# Mutating a nanobody against a YCII-related protein

The target is a YCII-related domain-containing protein from Cyanobacteriota.

Target sequence: MAWFIKHETFTPQTAELSLDQRRPHLEAHRAWVEQQGAEGRRIRSGFLVDEQRRPGGGGLLIFEAASYTEALAWVQQDPMIQAGLVSWTLQQWIPVSGDGWP

Starting nanobody, numbered sequentially rather than by an antibody scheme: DVQLVESGGGLVQAGGSLRLSCAASGFTFSDAQMYWGRQAPGKGREWVSFITAKGGITAYASSVKGRFTISRDNAKNTLYLQMNNLKPEDTALYYCAKLSKTSKSRSYSWGQGTQVTVSS

Predicted starting complex, target first:
Amino acid sequence: MAWFIKHETFTPQTAELSLDQRRPHLEAHRAWVEQQGAEGRRIRSGFLVDEQRRPGGGGLLIFEAASYTEALAWVQQDPMIQAGLVSWTLQQWIPVSGDGWP
Amino acid sequence: DVQLVESGGGLVQAGGSLRLSCAASGFTFSDAQMYWGRQAPGKGREWVSFITAKGGITAYASSVKGRFTISRDNAKNTLYLQMNNLKPEDTALYYCAKLSKTSKSRSYSWGQGTQVTVSS
Repeated sequence: MAWFIKHETFTPQTAELSLDQRRPHLEAHRAWVEQQGAEGRRIRSGFLVDEQRRPGGGGLLIFEAASYTEALAWVQQDPMIQAGLVSWTLQQWIPVSGDGWP
Repeated sequence: DVQLVESGGGLVQAGGSLRLSCAASGFTFSDAQMYWGRQAPGKGREWVSFITAKGGITAYASSVKGRFTISRDNAKNTLYLQMNNLKPEDTALYYCAKLSKTSKSRSYSWGQGTQVTVSS
């Protein structure tokens, strides 16, 4: 088992949607993450803020998977990605120092 | 052209139930994530519920969670909203929507809506 990080940001086209129009997709993402966690996948989900705690740095999903191929297939089940609302990257995290799972 | 036609609205007493339908055409319904919204008198539009293309993930506004159930029948190109334990604050024009995506934009296509009025 290995650790992967998906980093995502809203596309410029998504910025044209109001907060109300984006909110159901954010809730669908949260529901999907909760369901997957309840089924046994180890996941942490959050978003990045700047020094003034302003959002805009994007969302992070940190999770365990058997391989990059499995991780890639799995993240594409995310309703946010299926709706085409985010640009995203997927990278494996290779621990160098520190203890335990993040 | 995308067409979304809502039906099933009406007048109902508080505590009652209604089932709304949305007939969809002009796009591949089974590939689309779908959404219910509503607009009450004197308020802006608010989202109500969401369902993924295959129906495996749903989401609800906190005000309706536990009372409303979104579902879909991809063979009939129809979206549903089962509304139970209705309250006067649920009175609104209810409409279904789909997200339209192009390389240039993201926008919603909306139906005309069906009126739900809940009396006390």

All structures and outcomes here are computational predictions, and none has been tested experimentally.

## Design 1

What happens when the nanobody takes two mutations, glutamine 33 to tyrosine in CDR1 and serine 105 to histidine in CDR3?

The pair is predicted to strongly destabilize the complex. In the parent sequence, Gln33 hydrogen-bonds to the backbone of target Pro79 and rests against Ala83, while Ser105 only grazes the target. The mutant cannot be placed reliably, and neither mutation can be blamed alone.

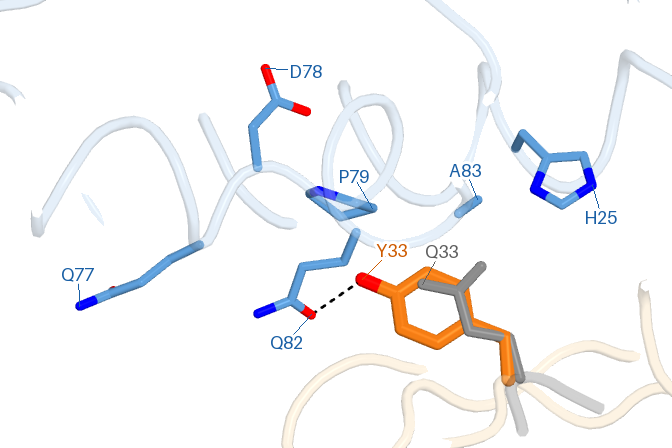
Glutamine 33 to tyrosine, with the old side chain gray, the new one orange, and target residues including Pro79 and Ala83 blue. Each close-up shows one of several predicted models, with close polar atoms joined by dashes; the discussion ignores those that don't recur across predictions.

## Design 2

How does lysine 104 to glutamine, in CDR3, fare?

Predicted stability is essentially unchanged. Either side chain merely brushes target Gln13 and Glu16, which suggests that the charge contributes little. The parent sequence stays.

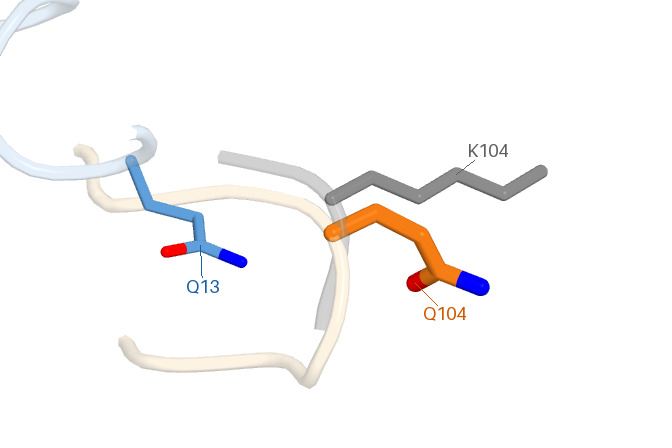
Lysine 104 to glutamine beside target Gln13.

## Design 3

What follows from tyrosine 35 to arginine in CDR1, with tyrosine 108 to phenylalanine in CDR3?

A large destabilization is predicted, with no dependable binding geometry. The parent's Tyr35 lies against target Pro24, while its Tyr108 contacts target Leu17 and Gln21 and hydrogen-bonds to His25 and the Gln21 backbone. The added charge or the missing hydroxyls could be responsible.

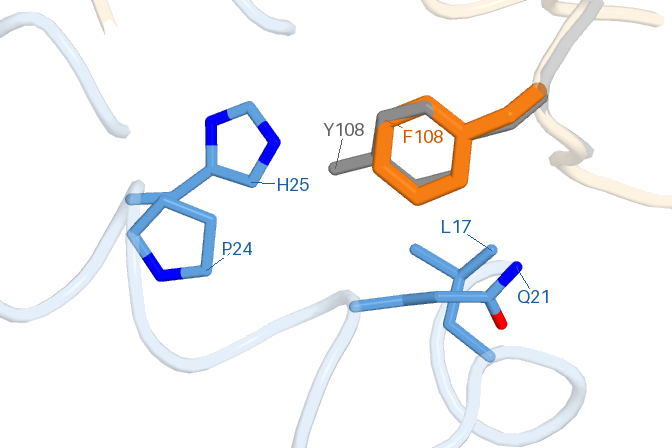
Tyrosine 108 to phenylalanine, overlaid on the parent's pose, near target Leu17, Gln21 and His25.

## Design 4

What if phenylalanine 50 to serine, in CDR2, accompanies arginine 106 to asparagine, in CDR3?

Together they are predicted to destabilize the complex severely. The parent's Phe50 covers target Pro24, His25 and Ala28. Its Arg106 lies along target Gln13, Thr14, Leu17 and Leu85 and hydrogen-bonds to the Gly84 backbone. Shorter polar side chains probably sacrifice packing, although the mutant's placement is uncertain.

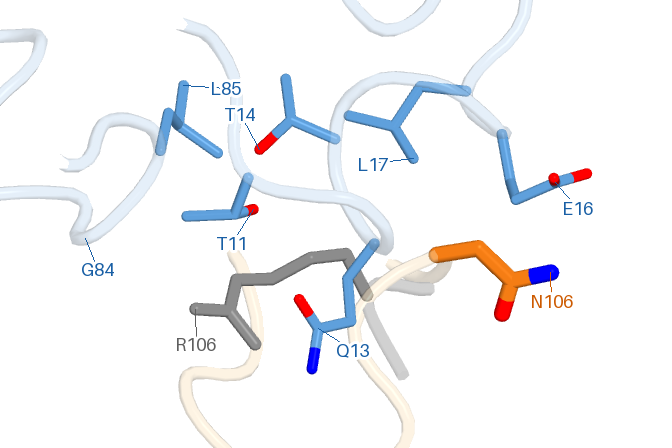
Arginine 106 to asparagine among target Gln13, Thr14, Leu17 and Leu85.

## Design 5

Within CDR3, what do threonine 102 to glutamine and arginine 106 to leucine do?

They leave predicted stability about level and are not kept. Position 102 makes no lasting contact either way. Leu106 still meets target Gln13, Thr14 and Leu17 but loses Leu85 and the Gly84 hydrogen bond, suggesting that nonpolar packing can stand in for arginine.

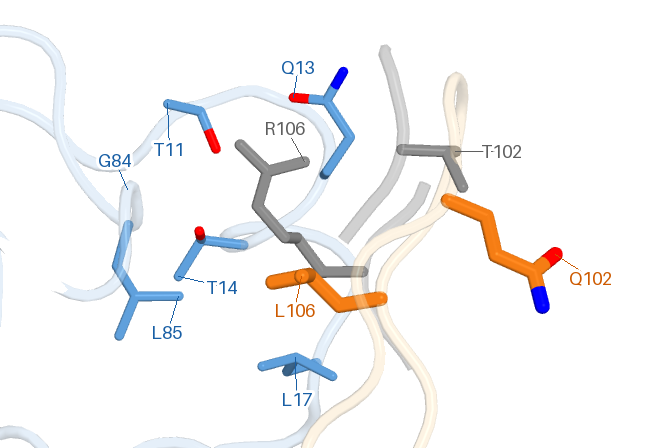
Arginine 106 to leucine and threonine 102 to glutamine, with target Gln13, Thr14 and Leu17.

## Design 6

What is the effect of tyrosine 108 to glutamine alone?

This mutation is predicted to greatly destabilize the complex, leaving no trustworthy pose. Glutamine can form hydrogen bonds, but it probably cannot replace the ring's broad contact with target Leu17 and Gln21.

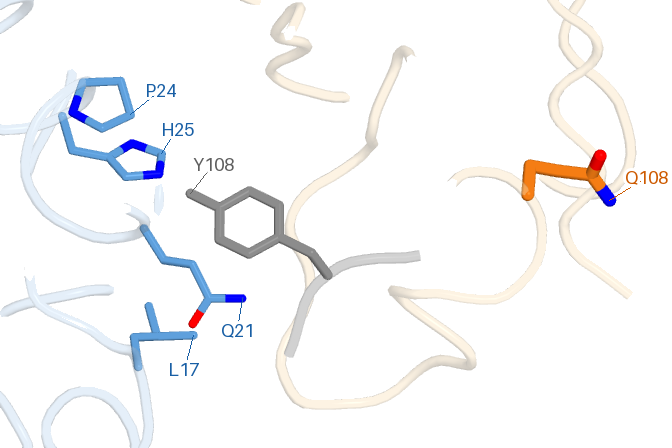
Tyrosine 108 to glutamine, overlaid on the parent's pose, near target Leu17 and Gln21.

## Design 7

And tyrosine 108 to lysine?

Strong destabilization is predicted here too, again without a reliable pose. A flexible, charged chain seems a poor substitute for a flat ring beside target Leu17, Gln21 and His25.

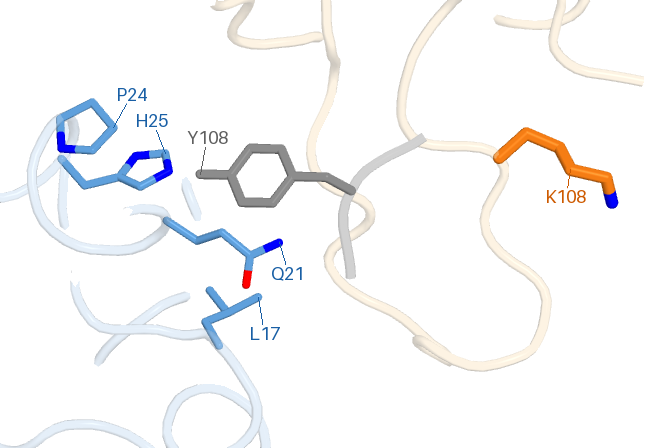
Tyrosine 108 to lysine, overlaid on the parent's pose, near target Gln21 and His25.

## Design 8

How does the complex respond to isoleucine 57 to leucine, in CDR2, plus arginine 106 to alanine?

It is predicted to be destabilized, and its geometry becomes uncertain. The parent's Ile57 fits against target Ala28, Trp32 and Pro79. Leucine branches differently, and alanine removes most of the side chain at 106, so either could cost packing.

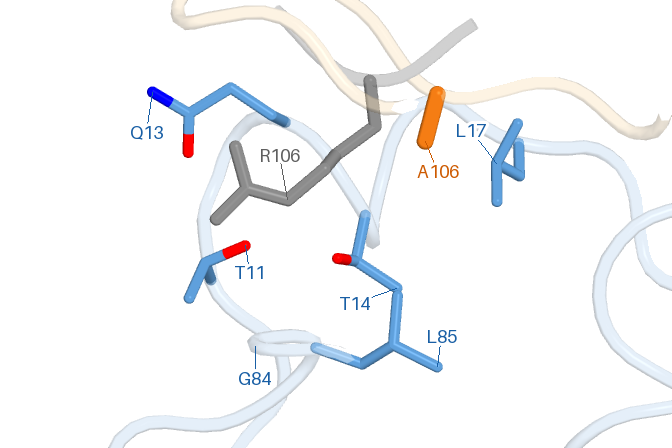
Arginine 106 to alanine near target Gln13, Leu17 and Leu85.

## Design 9

What does arginine 106 to glutamine do by itself?

It is predicted to destabilize the complex. No reliable pose shows why, but leucine was tolerated in design 5, so a polar amide may be ill suited to the neighborhood of target Leu17 and Leu85.

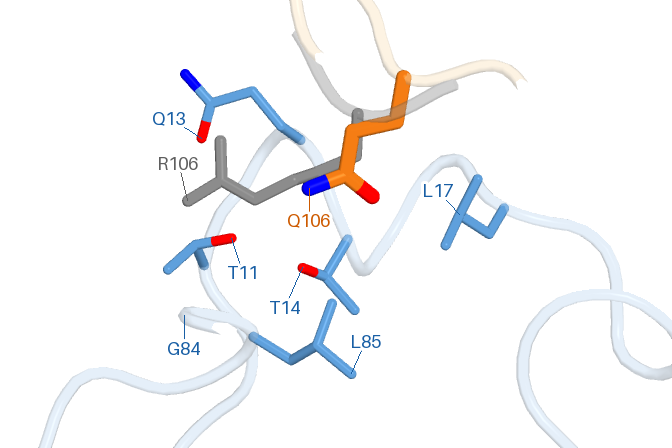
Arginine 106 to glutamine near target Leu17, Gly84 and Leu85.

## Design 10

What comes of tyrosine 35 to histidine together with threonine 58 to glutamine, in CDR2?

The prediction is a much less stable complex with no settled arrangement. The parent's Thr58 only skims target Ala31. Tyr35, against target Pro24, is a plausible suspect because design 3 also replaces it, but neither design isolates it.

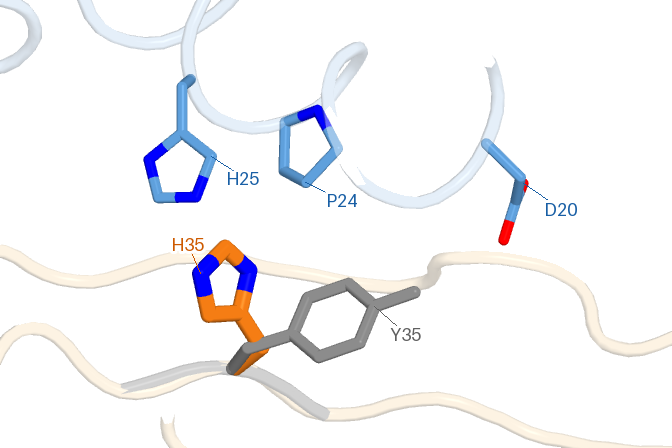
Tyrosine 35 to histidine, overlaid on the parent's pose, near target Asp20, Pro24 and His25.

## Design 11

How do threonine 52 to leucine, in CDR2, and serine 105 to glutamine fare?

They are predicted to sharply destabilize the complex. The parent's Thr52 sits against target Pro79, where leucine may be too bulky. However, the mutant's pose is unresolved, and enlarging Ser105 could also matter.

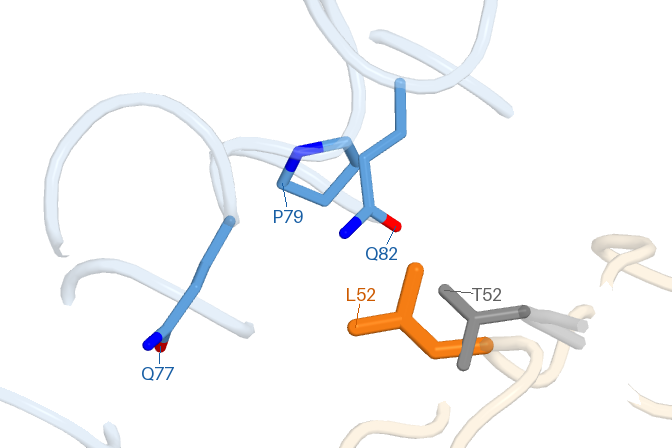
Threonine 52 to leucine near target Gln77, Pro79 and Gln82.

## Design 12

What about leucine 99 to histidine and serine 105 to tryptophan, both in CDR3?

Predicted stability falls steeply, and no clear pose emerges. Histidine puts a polar ring where Leu99 meets the nonpolar Leu17 and Leu85 of the target. Alternatively, as in designs 1 and 11, the loop may not accommodate a larger residue at 105.

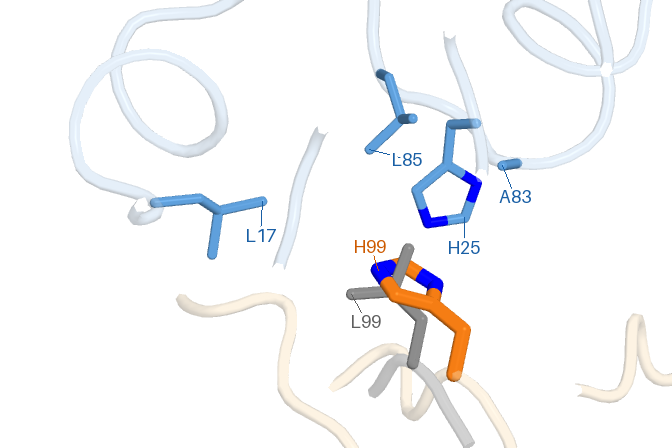
Leucine 99 to histidine near target Leu17 and Leu85.

## Design 13

What results from combining arginine 106 to valine with tyrosine 108 to phenylalanine?

The combination is predicted to stabilize the complex and becomes the parent sequence. Val106 contacts target Gln13, Leu17 and Leu85, and Phe108 keeps a ring against target Gln21. Both positions give up their hydrogen bonds, while the nanobody's Tyr35 gains one to target His25.

Nonpolar side chains appear to suit this patch, though neither mutation earns the credit alone. The result also points to Arg35 as the likelier problem in design 3.

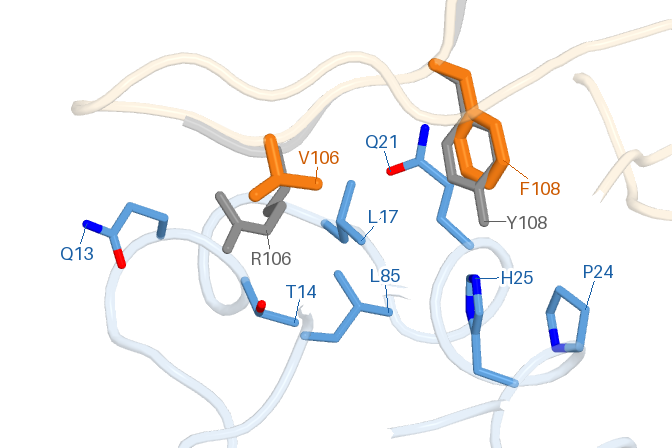
Arginine 106 to valine and tyrosine 108 to phenylalanine, with target Gln13, Leu17, Gln21 and Leu85.

## Design 14

On this parent sequence, what does phenylalanine 50 to isoleucine do?

It is predicted to stabilize the complex and is carried forward. In the parent, Phe50 touches target Pro24 and Ala28 but no longer His25. Ile50 keeps those contacts and recovers His25, although the nanobody's Gln33 loses touch with target Ala83. A smaller, branched hydrophobic residue may fit this helix face more closely.

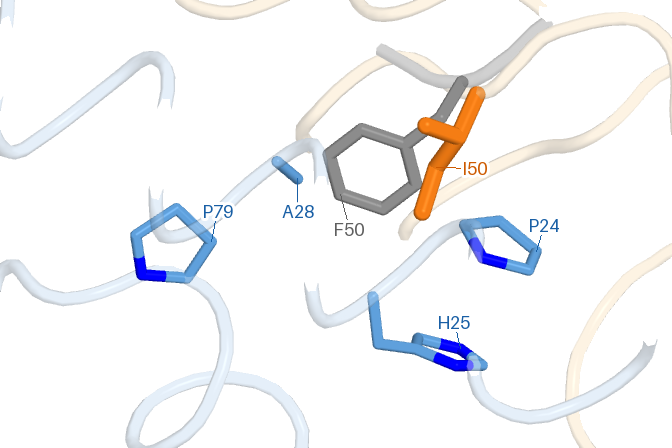
Phenylalanine 50 to isoleucine beside target Pro24, His25 and Ala28.

## Design 15

What happens with glutamine 33 to phenylalanine and, in CDR2, glycine 55 to tyrosine?

A more stable complex is predicted, making this the parent sequence. Phe33 trades the hydrogen bond to the target's Pro79 backbone for packing against His25, Pro79, Gln82 and Ala83. Tyr55 reaches target Gln77 and Gln82, where glycine made no steady contact.

Both rings plausibly bury more surface, but their contributions cannot be separated. The contrast with design 1 could reflect tyrosine's hydroxyl at 33, the accompanying mutations or the different parent.

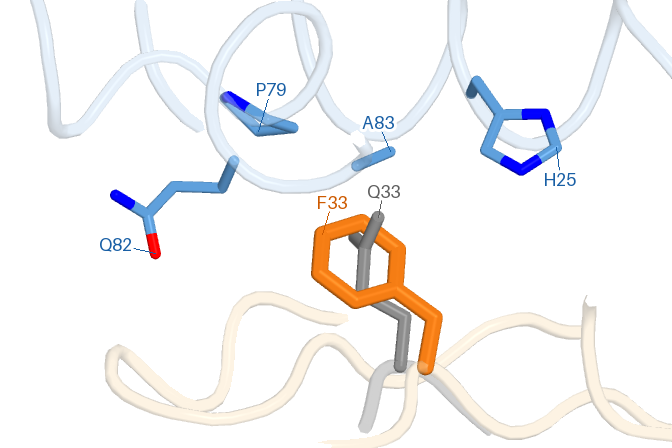
Glutamine 33 to phenylalanine among target His25, Pro79, Gln82 and Ala83.

## Design 16

What is the effect of threonine 52 to valine with lysine 104 to valine?

The pair is predicted to destabilize the complex and is dropped. Val52 still rests on target Pro79, and Val104 only grazes target Gln13. The nanobody's Tyr55 loses contact with target Gln82, but such small shifts do not clearly explain the outcome.

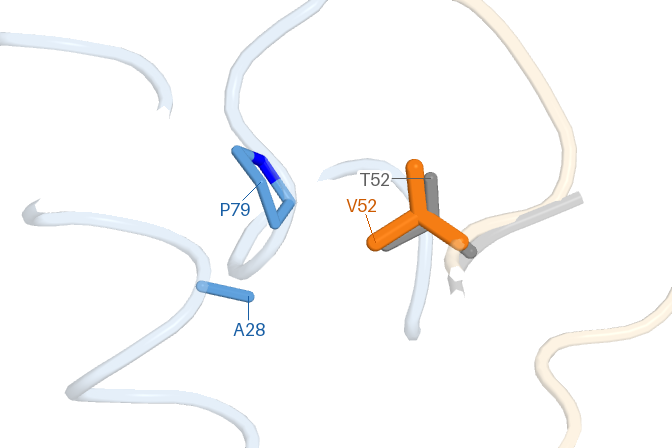
Threonine 52 to valine near target Ala28 and Pro79.

## What the target wants from a binder

Design 15 is the best overall, with a complex predicted to be far more stable than the starting one. It carries glutamine 33 to phenylalanine, phenylalanine 50 to isoleucine, glycine 55 to tyrosine, arginine 106 to valine and tyrosine 108 to phenylalanine.

Final sequence: DVQLVESGGGLVQAGGSLRLSCAASGFTFSDAFMYWGRQAPGKGREWVSIITAKYGITAYASSVKGRFTISRDNAKNTLYLQMNNLKPEDTALYYCAKLSKTSKSVSFSWGQGTQVTVSS

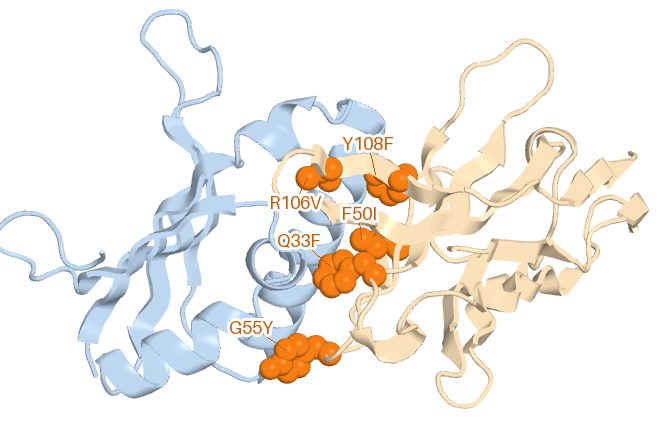
The whole final complex, with the target pale blue, the nanobody pale orange and the mutated side chains as orange spheres.

The predictions favor well-fitted hydrophobic and aromatic side chains over the target's helices. The target stretch from Asp20 to Trp32 is covered by the nanobody's Tyr35, framework Trp47, Ile50, Ile57 and Ala59. Here Tyr35 hydrogen-bonds to target His25, and isoleucine is preferred to phenylalanine at 50. Against target Gln77 to Ala83, the favored arrangement is the aromatic pair Phe33 and Tyr55 alongside the small Thr52.

Around target Gln13, Leu17 and Gln21, the predictions favor a ring at nanobody position 108, paired with a branched nonpolar residue at 106. The nanobody's Lys101 and Ser103 add hydrogen bonds to target Gly84 and Gln13, respectively.

The clearest things to avoid are glutamine or lysine at 108 and glutamine at 106, each predicted to destabilize the complex on its own. Replacing Tyr35, Thr52, Ile57 or Leu99, putting serine at 50, or enlarging Ser105 also looks unfavorable, though that evidence comes only from paired mutations.